# Substitutions in a minibinder against a Sesamum gag domain protein

The target is the retrotransposon gag domain-containing protein from Sesamum.

Target sequence: MNYRTPAITEYNGTTDPVEHLAHFGNAALLHRYTDSIKCRVFVTTFARAAQQWFNQLPARAIGSFQEFRSLFLYQFASSRKLRKTELSLFVVRQKDNEPLKEYLQRFNADALEVPSATQEVKVSAFTQGLLDGDFFKSLAKKPVSKFDVLLARAAKYINMEDAQQERRKVEGKRGRTRRKKPPLRSPRLNSRKGKLPIRG

Starting minibinder: GIRDQIEALRRIIRFYRNRNPGLARLLRKQVRKLERWMEENGTDSITVDDFFDLIEEVLEESDPTEEDSFMFMQGMMAMINEFFGQ

The predicted pose of the binder on its target:
Amino acid sequence: MNYRTPAITEYNGTTDPVEHLAHFGNAALLHRYTDSIKCRVFVTTFARAAQQWFNQLPARAIGSFQEFRSLFLYQFASSRKLRKTELSLFVVRQKDNEPLKEYLQRFNADALEVPSATQEVKVSAFTQGLLDGDFFKSLAKKPVSKFDVLLARAAKYINMEDAQQERRKVEGKRGRTRRKKPPLRSPRLNSRKGKLPIRG
Amino acid sequence: GIRDQIEALRRIIRFYRNRNPGLARLLRKQVRKLERWMEENGTDSITVDDFFDLIEEVLEESDPTEEDSFMFMQGMMAMINEFFGQ
Repeated sequence: MNYRTPAITEYNGTTDPVEHLAHFGNAALLHRYTDSIKCRVFVTTFARAAQQWFNQLPARAIGSFQEFRSLFLYQFASSRKLRKTELSLFVVRQKDNEPLKEYLQRFNADALEVPSATQEVKVSAFTQGLLDGDFFKSLAKKPVSKFDVLLARAAKYINMEDAQQERRKVEGKRGRTRRKKPPLRSPRLNSRKGKLPIRG
Repeated sequence: GIRDQIEALRRIIRFYRNRNPGLARLLRKQVRKLERWMEENGTDSITVDDFFDLIEEVLEESDPTEEDSFMFMQGMMAMINEFFGQ
């Protein structure tokens, strides 16, 4: 055997199997493993529950690395973990019905898990995830370079959305409690608390 | 779906195309693989296993630097976590 084994942490069945595959894939690329060598070397990264699982597989259960990867991911699916990286910030986006305040809270929570993310990354990822609304247009017209500055400007637009939502609650309540009538300048209103209006 | 995956990759590409062209090139190859996969299979969905196959193809075809490969895999993990996690 003239191939080199990878210098990666053994897989014991409790850590993220997707992350383990990513590390193995990089090592396999660097060492130019063929398909059969990938299968053999991948087994050498197993310990504890992962090794026991492999030992229980039927003979000839694995015909390719693709099949091995499928079996592995299925077996250890419950050990998957969500880990944030600088690039994961670009995947966060404002949902169609999500207020700016809620989007900002979700984004900022993810950004706190990535202390190495630069101000430039945070500004770009947040801006590209925004819906095409007033705040996005503001950032496009007058870009910011620092996330703290973005947050300060966002406060204005969050306050504006809160005011708009409060106005709709008042308008909906007025329409809902009255229920009926169209907005007429000269309505044929016959029955408010009271009575028939007198028309001249 | 695959269209949402492509859009997420294009957001990363937009930021990195002038800052890390090697990473951006790998990401564009992944986009092209997803587009071809969708066309050849007539569907907007892909399993995580097939997604890994495309990742492997991009890396094999591109022979990237260790730094670019590392950054590309960070992006692929973010994609997998978002679109194949919960």

Every structure and binding outcome described here comes from calculation, not from experiment.

## D49S

D49S, in binder helix 3, is predicted to bind far better than the starting design. Serine keeps the contacts of aspartate: it rests against target S70, hydrogen-bonds to it, and makes a backbone hydrogen bond to target R69. The gains lie elsewhere, as binder V48 meets target L73, binder A78 meets target L87, and binder E82 forms a salt bridge with target K84.

A small, neutral side chain may be easier to bury here than a carboxylate, although the local contacts do not explain so large an effect. This candidate becomes the template, the best design so far and the basis for the next substitution.

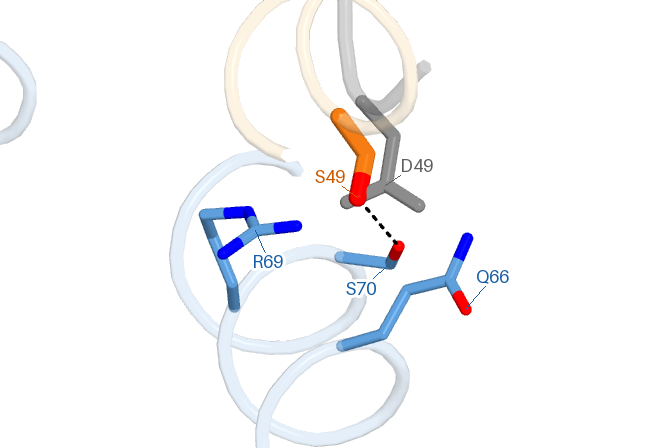
D49S beside target Q66, R69 and S70, with the old side chain in gray, the new one in orange and target residues in blue. Here and below, any dashes link polar atoms that lie close in one sampled model; the text counts only contacts that most of the models share.

## I80V

The calculation strongly disfavors I80V. In the template, this helix 4 isoleucine lies against target V18, while its backbone hydrogen-bonds to target R80. The valine candidate cannot be placed reliably on the target, so its contacts are unknown. Valine is also branched and nonpolar but has one carbon fewer, which suggests that reaching target V18 matters. The template keeps I80.

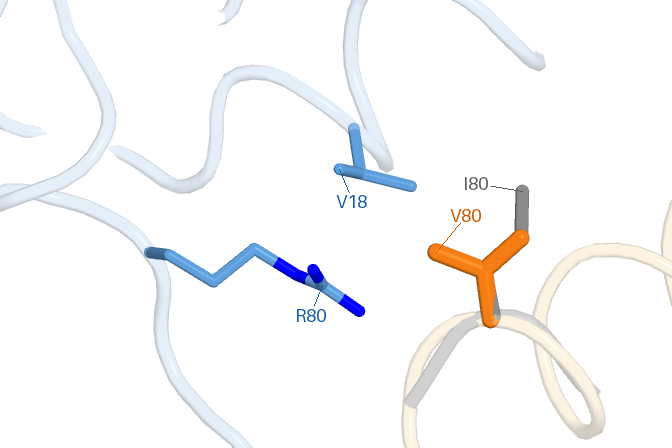
I80V with target V18 and R80.

## I12M

Predicted binding is improved by I12M, in helix 1. Both isoleucine and methionine sit on the hydrophobic surface of target L87 and F90. In helix 4, binder Q74 gains a contact with target T85. Meanwhile binder V48 and A78 leave target L73 and L87, respectively, and binder N81 loses its hydrogen bond to the backbone of target R83.

With its partners unchanged, the flexible, unbranched methionine may simply fit their shape better. The template now carries D49S+I12M.

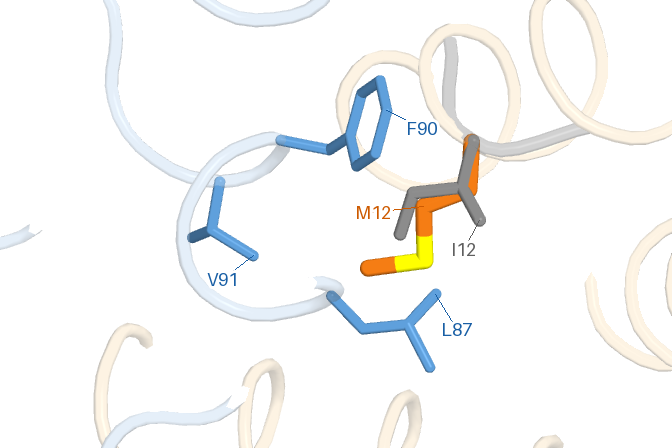
I12M among target L87, F90 and V91.

## F15Y

F15Y leaves predicted binding essentially unchanged. Either ring at this helix 1 position contacts target F90, E120, V121 and S124, and the tyrosine hydroxyl adds no hydrogen bond to the target. Farther away, binder V48 regains target L73 as binder F52 loses target V18. The shared aromatic ring appears to do the work, and the template retains F15.

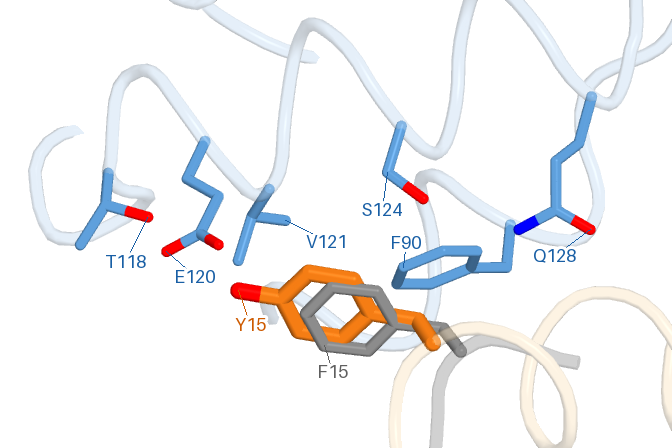
F15Y with target F90, T118, E120, V121, S124 and Q128.

## Q74M

Q74M underperforms in silico by a wide margin. The helix 4 glutamine touches target T85 in the template, whereas the methionine candidate yields no dependable model of the complex. Methionine is similar in length but lacks the amide, so polarity may matter here, though the contact with the threonine does not itself explain the loss. Q74 stays.

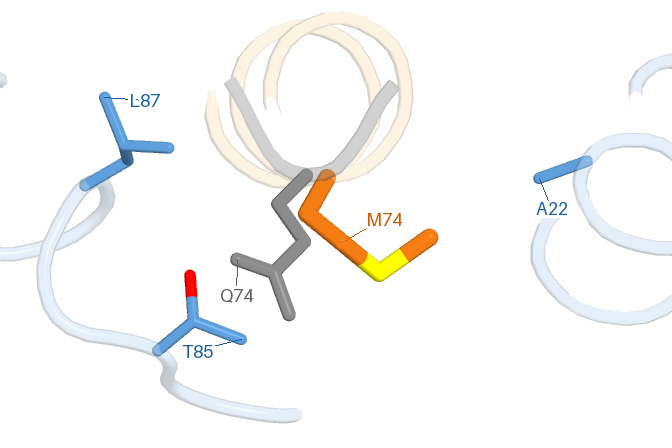
Q74M laid onto the template's pose, near target A22, T85 and L87.

## A78Y

A78Y, also in helix 4, is predicted to weaken binding. Alanine touches only target S88, while tyrosine spreads across target L82, R83, K84, S88 and V91. Nearby, binder N81 comes against target K81 and hydrogen-bonds to its backbone, and binder E82 loses target V91.

Broader contact need not mean a better fit. The ring may crowd the target loop at a place where alanine lets the helix approach closely. The template keeps A78.

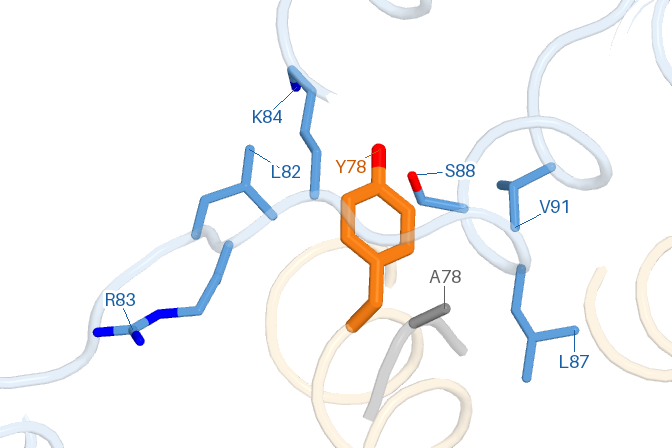
A78Y among target L82, R83, K84, L87, S88 and V91.

## E56R

The E56R candidate is predicted to bind worse. In the template, this helix 3 glutamate forms a salt bridge with target R69; arginine finds no lasting partner. The binder shifts on the target, binder F52 parts from target L21 and R69, and binder D53 loses its own salt bridge to target R69. Repulsion from this basic patch is a plausible cause of the wider disturbance. E56 is retained.

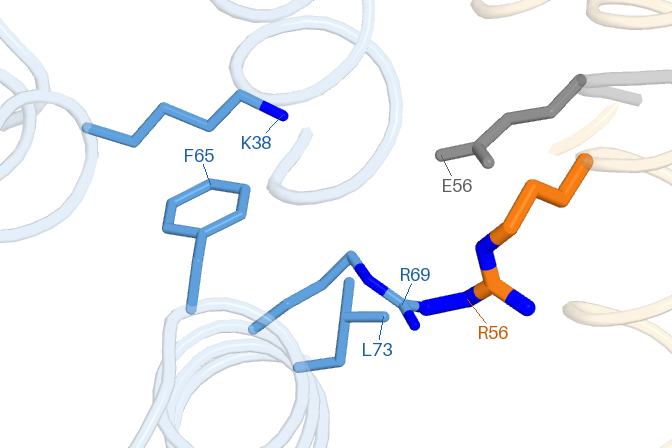
E56R with target K38, F65, R69 and L73.

## D53G

The calculation has no clear preference between D53G and the template. Aspartate, one turn from E56 on binder helix 3, contacts and hydrogen-bonds to target Q66 and forms a salt bridge with target R69. Glycine only grazes that arginine, while binder S49 gains a contact with target S70.

The aspartate's interactions thus seem dispensable, perhaps because they only just repay the cost of removing water from polar groups. The substitution is not carried forward.

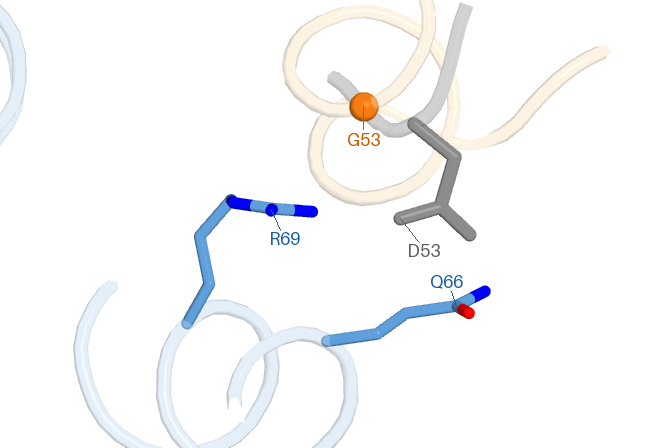
D53G beside target Q66 and R69.

## Q86F

Q86F, at the binder's C-terminus, is predicted to strengthen binding greatly. Glutamine in this terminal loop has no persistent contact with the target. Phenylalanine settles against target L73, Y74, A77 and R80, and binder V48 also returns to target L73. Binder F52 gives up target V18, and binder S69 loses its hydrogen bond to target N26.

The likely gain is the covering of a largely nonpolar patch, which turns an idle chain end into an anchor. The template becomes D49S+I12M+Q86F.

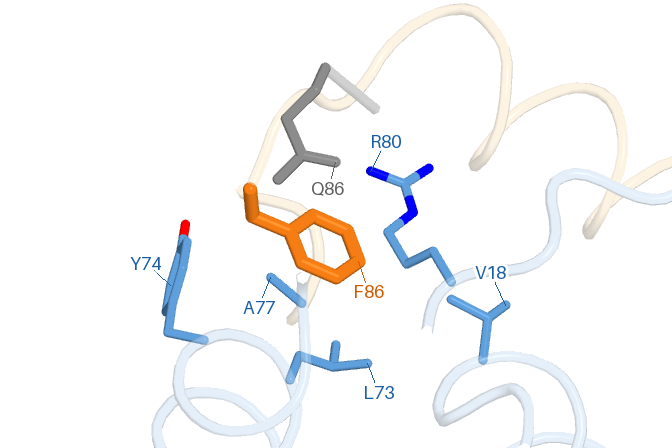
Q86F with target V18, L73, Y74, A77 and R80, the previous binder laid onto the new pose.

## F84Y

Predicted binding is reduced by F84Y, in the same loop. Both residues hydrogen-bond to target R80 through their backbone, but binder I80 loses its corresponding bond. Binder V48 also leaves target L73, and binder S49 trades a hydrogen bond with target R69 for one with target S70. Binder D53 gains a hydrogen bond to target Q66, and binder L59 reaches target L29.

The added hydroxyl may alter how the loop sits, but these scattered changes give no clear explanation. F84 remains in the template.

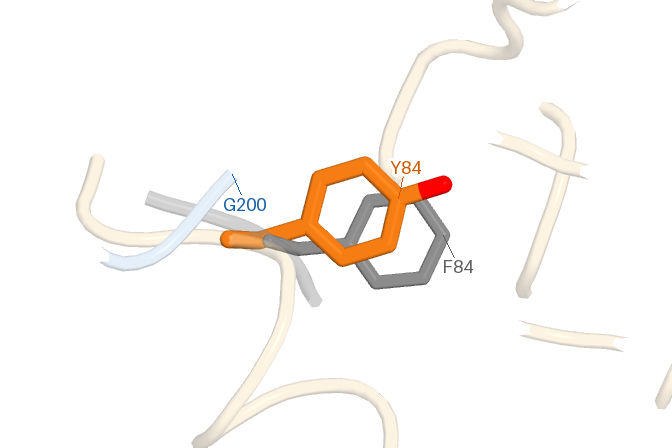
F84Y with target G200.

## R11V

R11V is disfavored by the calculation. The helix 1 arginine hydrogen-bonds to the backbone of target F90, lies along target R93 and Q128, and bonds to that glutamine through its own backbone. Valine touches target F90 and Q128 but makes neither hydrogen bond, and binder R14 no longer rests against target Q128.

Removing a positive charge beside target R93 might seem helpful, yet arginine's reach and hydrogen bonding apparently outweigh the repulsion. The template keeps R11.

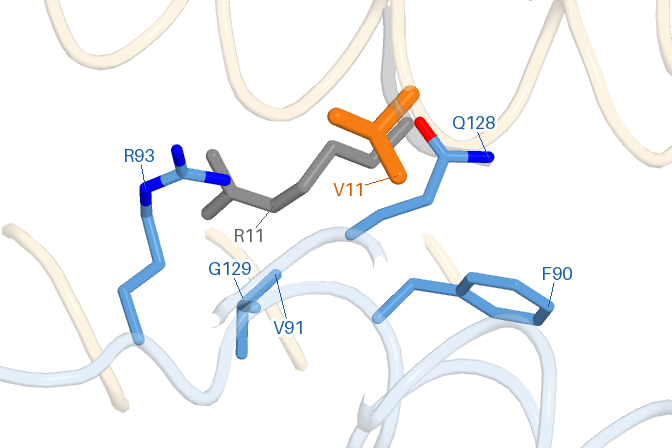
R11V among target F90, V91, R93, Q128 and G129.

## F86S

The F86S candidate underperforms the template in silico. Serine holds none of the ring's contacts with target L73, Y74, A77 and R80, and binder I80 loses its backbone hydrogen bond to target R80. Binder S49 and S69 gain hydrogen bonds to target S70 and N26, respectively, and binder M77 meets target A22, but these do not compensate. As with glutamine, a polar residue seems unable to anchor the terminus, and F86 stays.

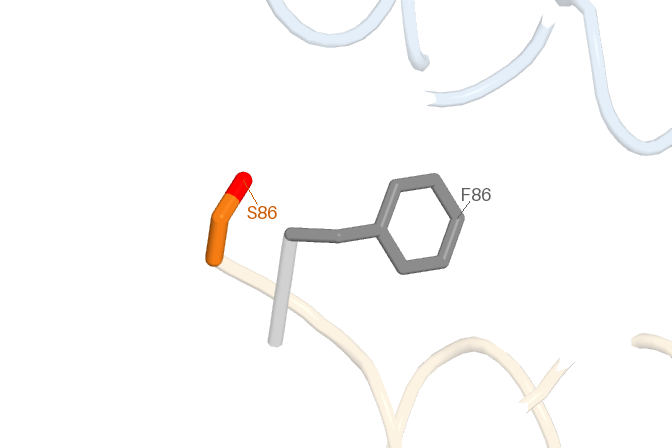
F86S, with the previous binder laid onto the new pose and no target residue close enough to be drawn.

## D53R

D53R is predicted to bind far worse. The salt bridge from aspartate to target R69 gives way to a glancing contact between two arginines. Along helix 3, binder S49 loses its hydrogen bond to the backbone of target Q66 and its own backbone bond to target R69, and binder V48 leaves target L73. Binder M71 gains a contact with target L87.

Because glycine is tolerated here, the missing salt bridge is unlikely to be the main cause. A bulky, positive side chain facing target R69 more probably unsettles this part of the helix. D53 is retained.

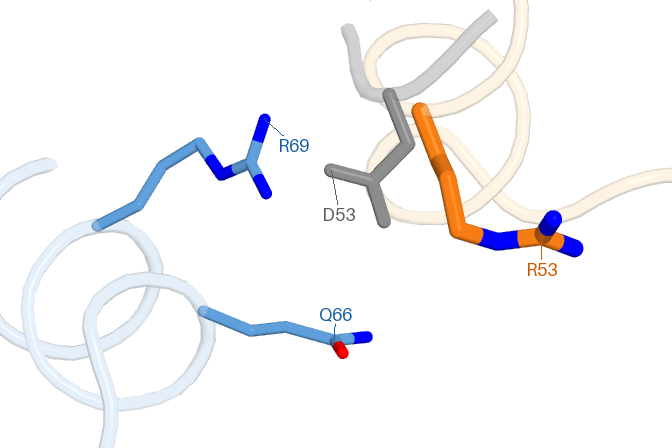
D53R beside target Q66 and R69.

## E82A

With E82A, near the end of helix 4, predicted binding is about the same. Alanine touches target V91 just as glutamate does, and binder F83 now joins that contact. The position appears to need neither a long side chain nor a negative charge. The template is left as it is.

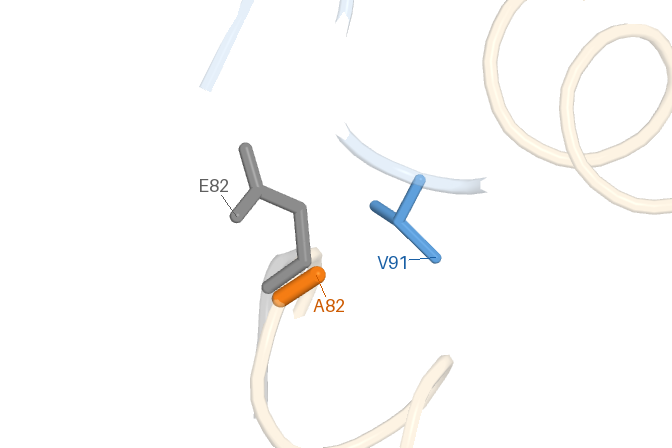
E82A next to target V91.

## R11L

R11L sharply reduces predicted binding. Leucine preserves the arginine's contacts with target R93 and Q128, but loses the hydrogen bonds to target Q128 and to the backbone of target F90. Gains elsewhere do not offset this: a salt bridge from binder D4 to target R93, a contact between binder L59 and target L29, and a hydrogen bond from binder S69 to target N26.

Both nonpolar replacements lose the same hydrogen bonds, which points to a polar role for this position. The contacts do not explain why leucine fares worse than valine. R11 stays.

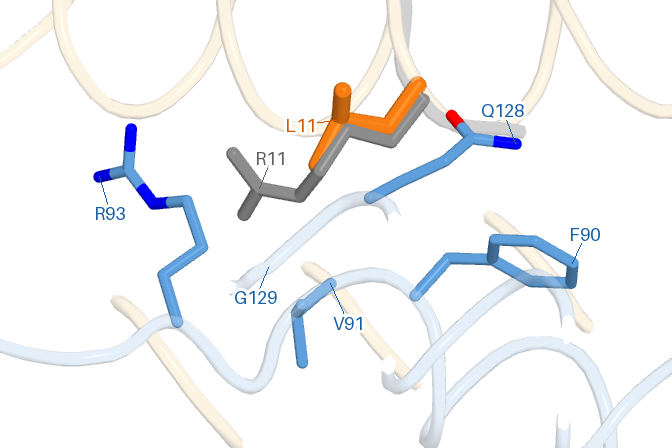
R11L among target F90, V91, R93, Q128 and G129.

## D49S+I12M+Q86F

The best candidate in the series carries D49S+I12M+Q86F. It is predicted to bind far better than the starting design, and its interface is modelled with confidence.

Final sequence: GIRDQIEALRRMIRFYRNRNPGLARLLRKQVRKLERWMEENGTDSITVSDFFDLIEEVLEESDPTEEDSFMFMQGMMAMINEFFGF

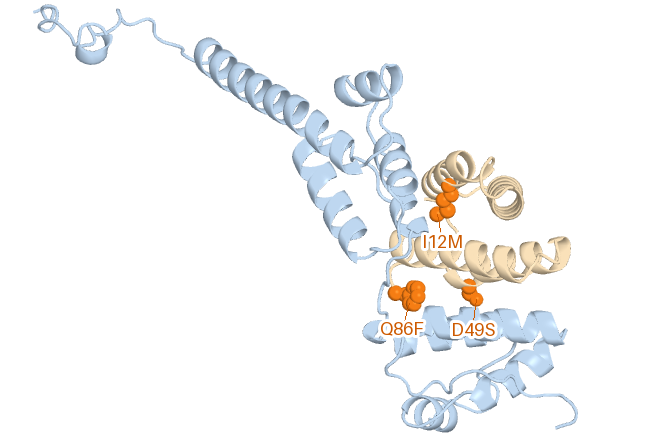
The whole final complex, with the target in pale blue, the binder in pale orange and the side chains of D49S+I12M+Q86F as orange spheres.

## What the target wants from a binder

On binder helix 1, the predictions favor a hydrophobic face with a polar edge. Methionine at position 12 covers target L87 and F90, and either phenylalanine or tyrosine at 15 suits the surface around target F90 and V121. Position 11 does better with arginine, which reaches the backbone of target F90, than with valine or leucine.

On helix 3, they favor a small, neutral serine at 49 and a glutamate at 56, facing target K38 and R69. Position 53 tolerates the loss of its acid, but arginine is best avoided at both 53 and 56.

Along helix 4 and the terminal loop, the calculation prefers glutamine to methionine at 74, alanine to tyrosine at 78, isoleucine to valine at 80 and phenylalanine to tyrosine at 84, while 82 accepts glutamate or alanine. At position 86 it favors phenylalanine over polar residues, with the ring covering target L73, Y74, A77 and R80.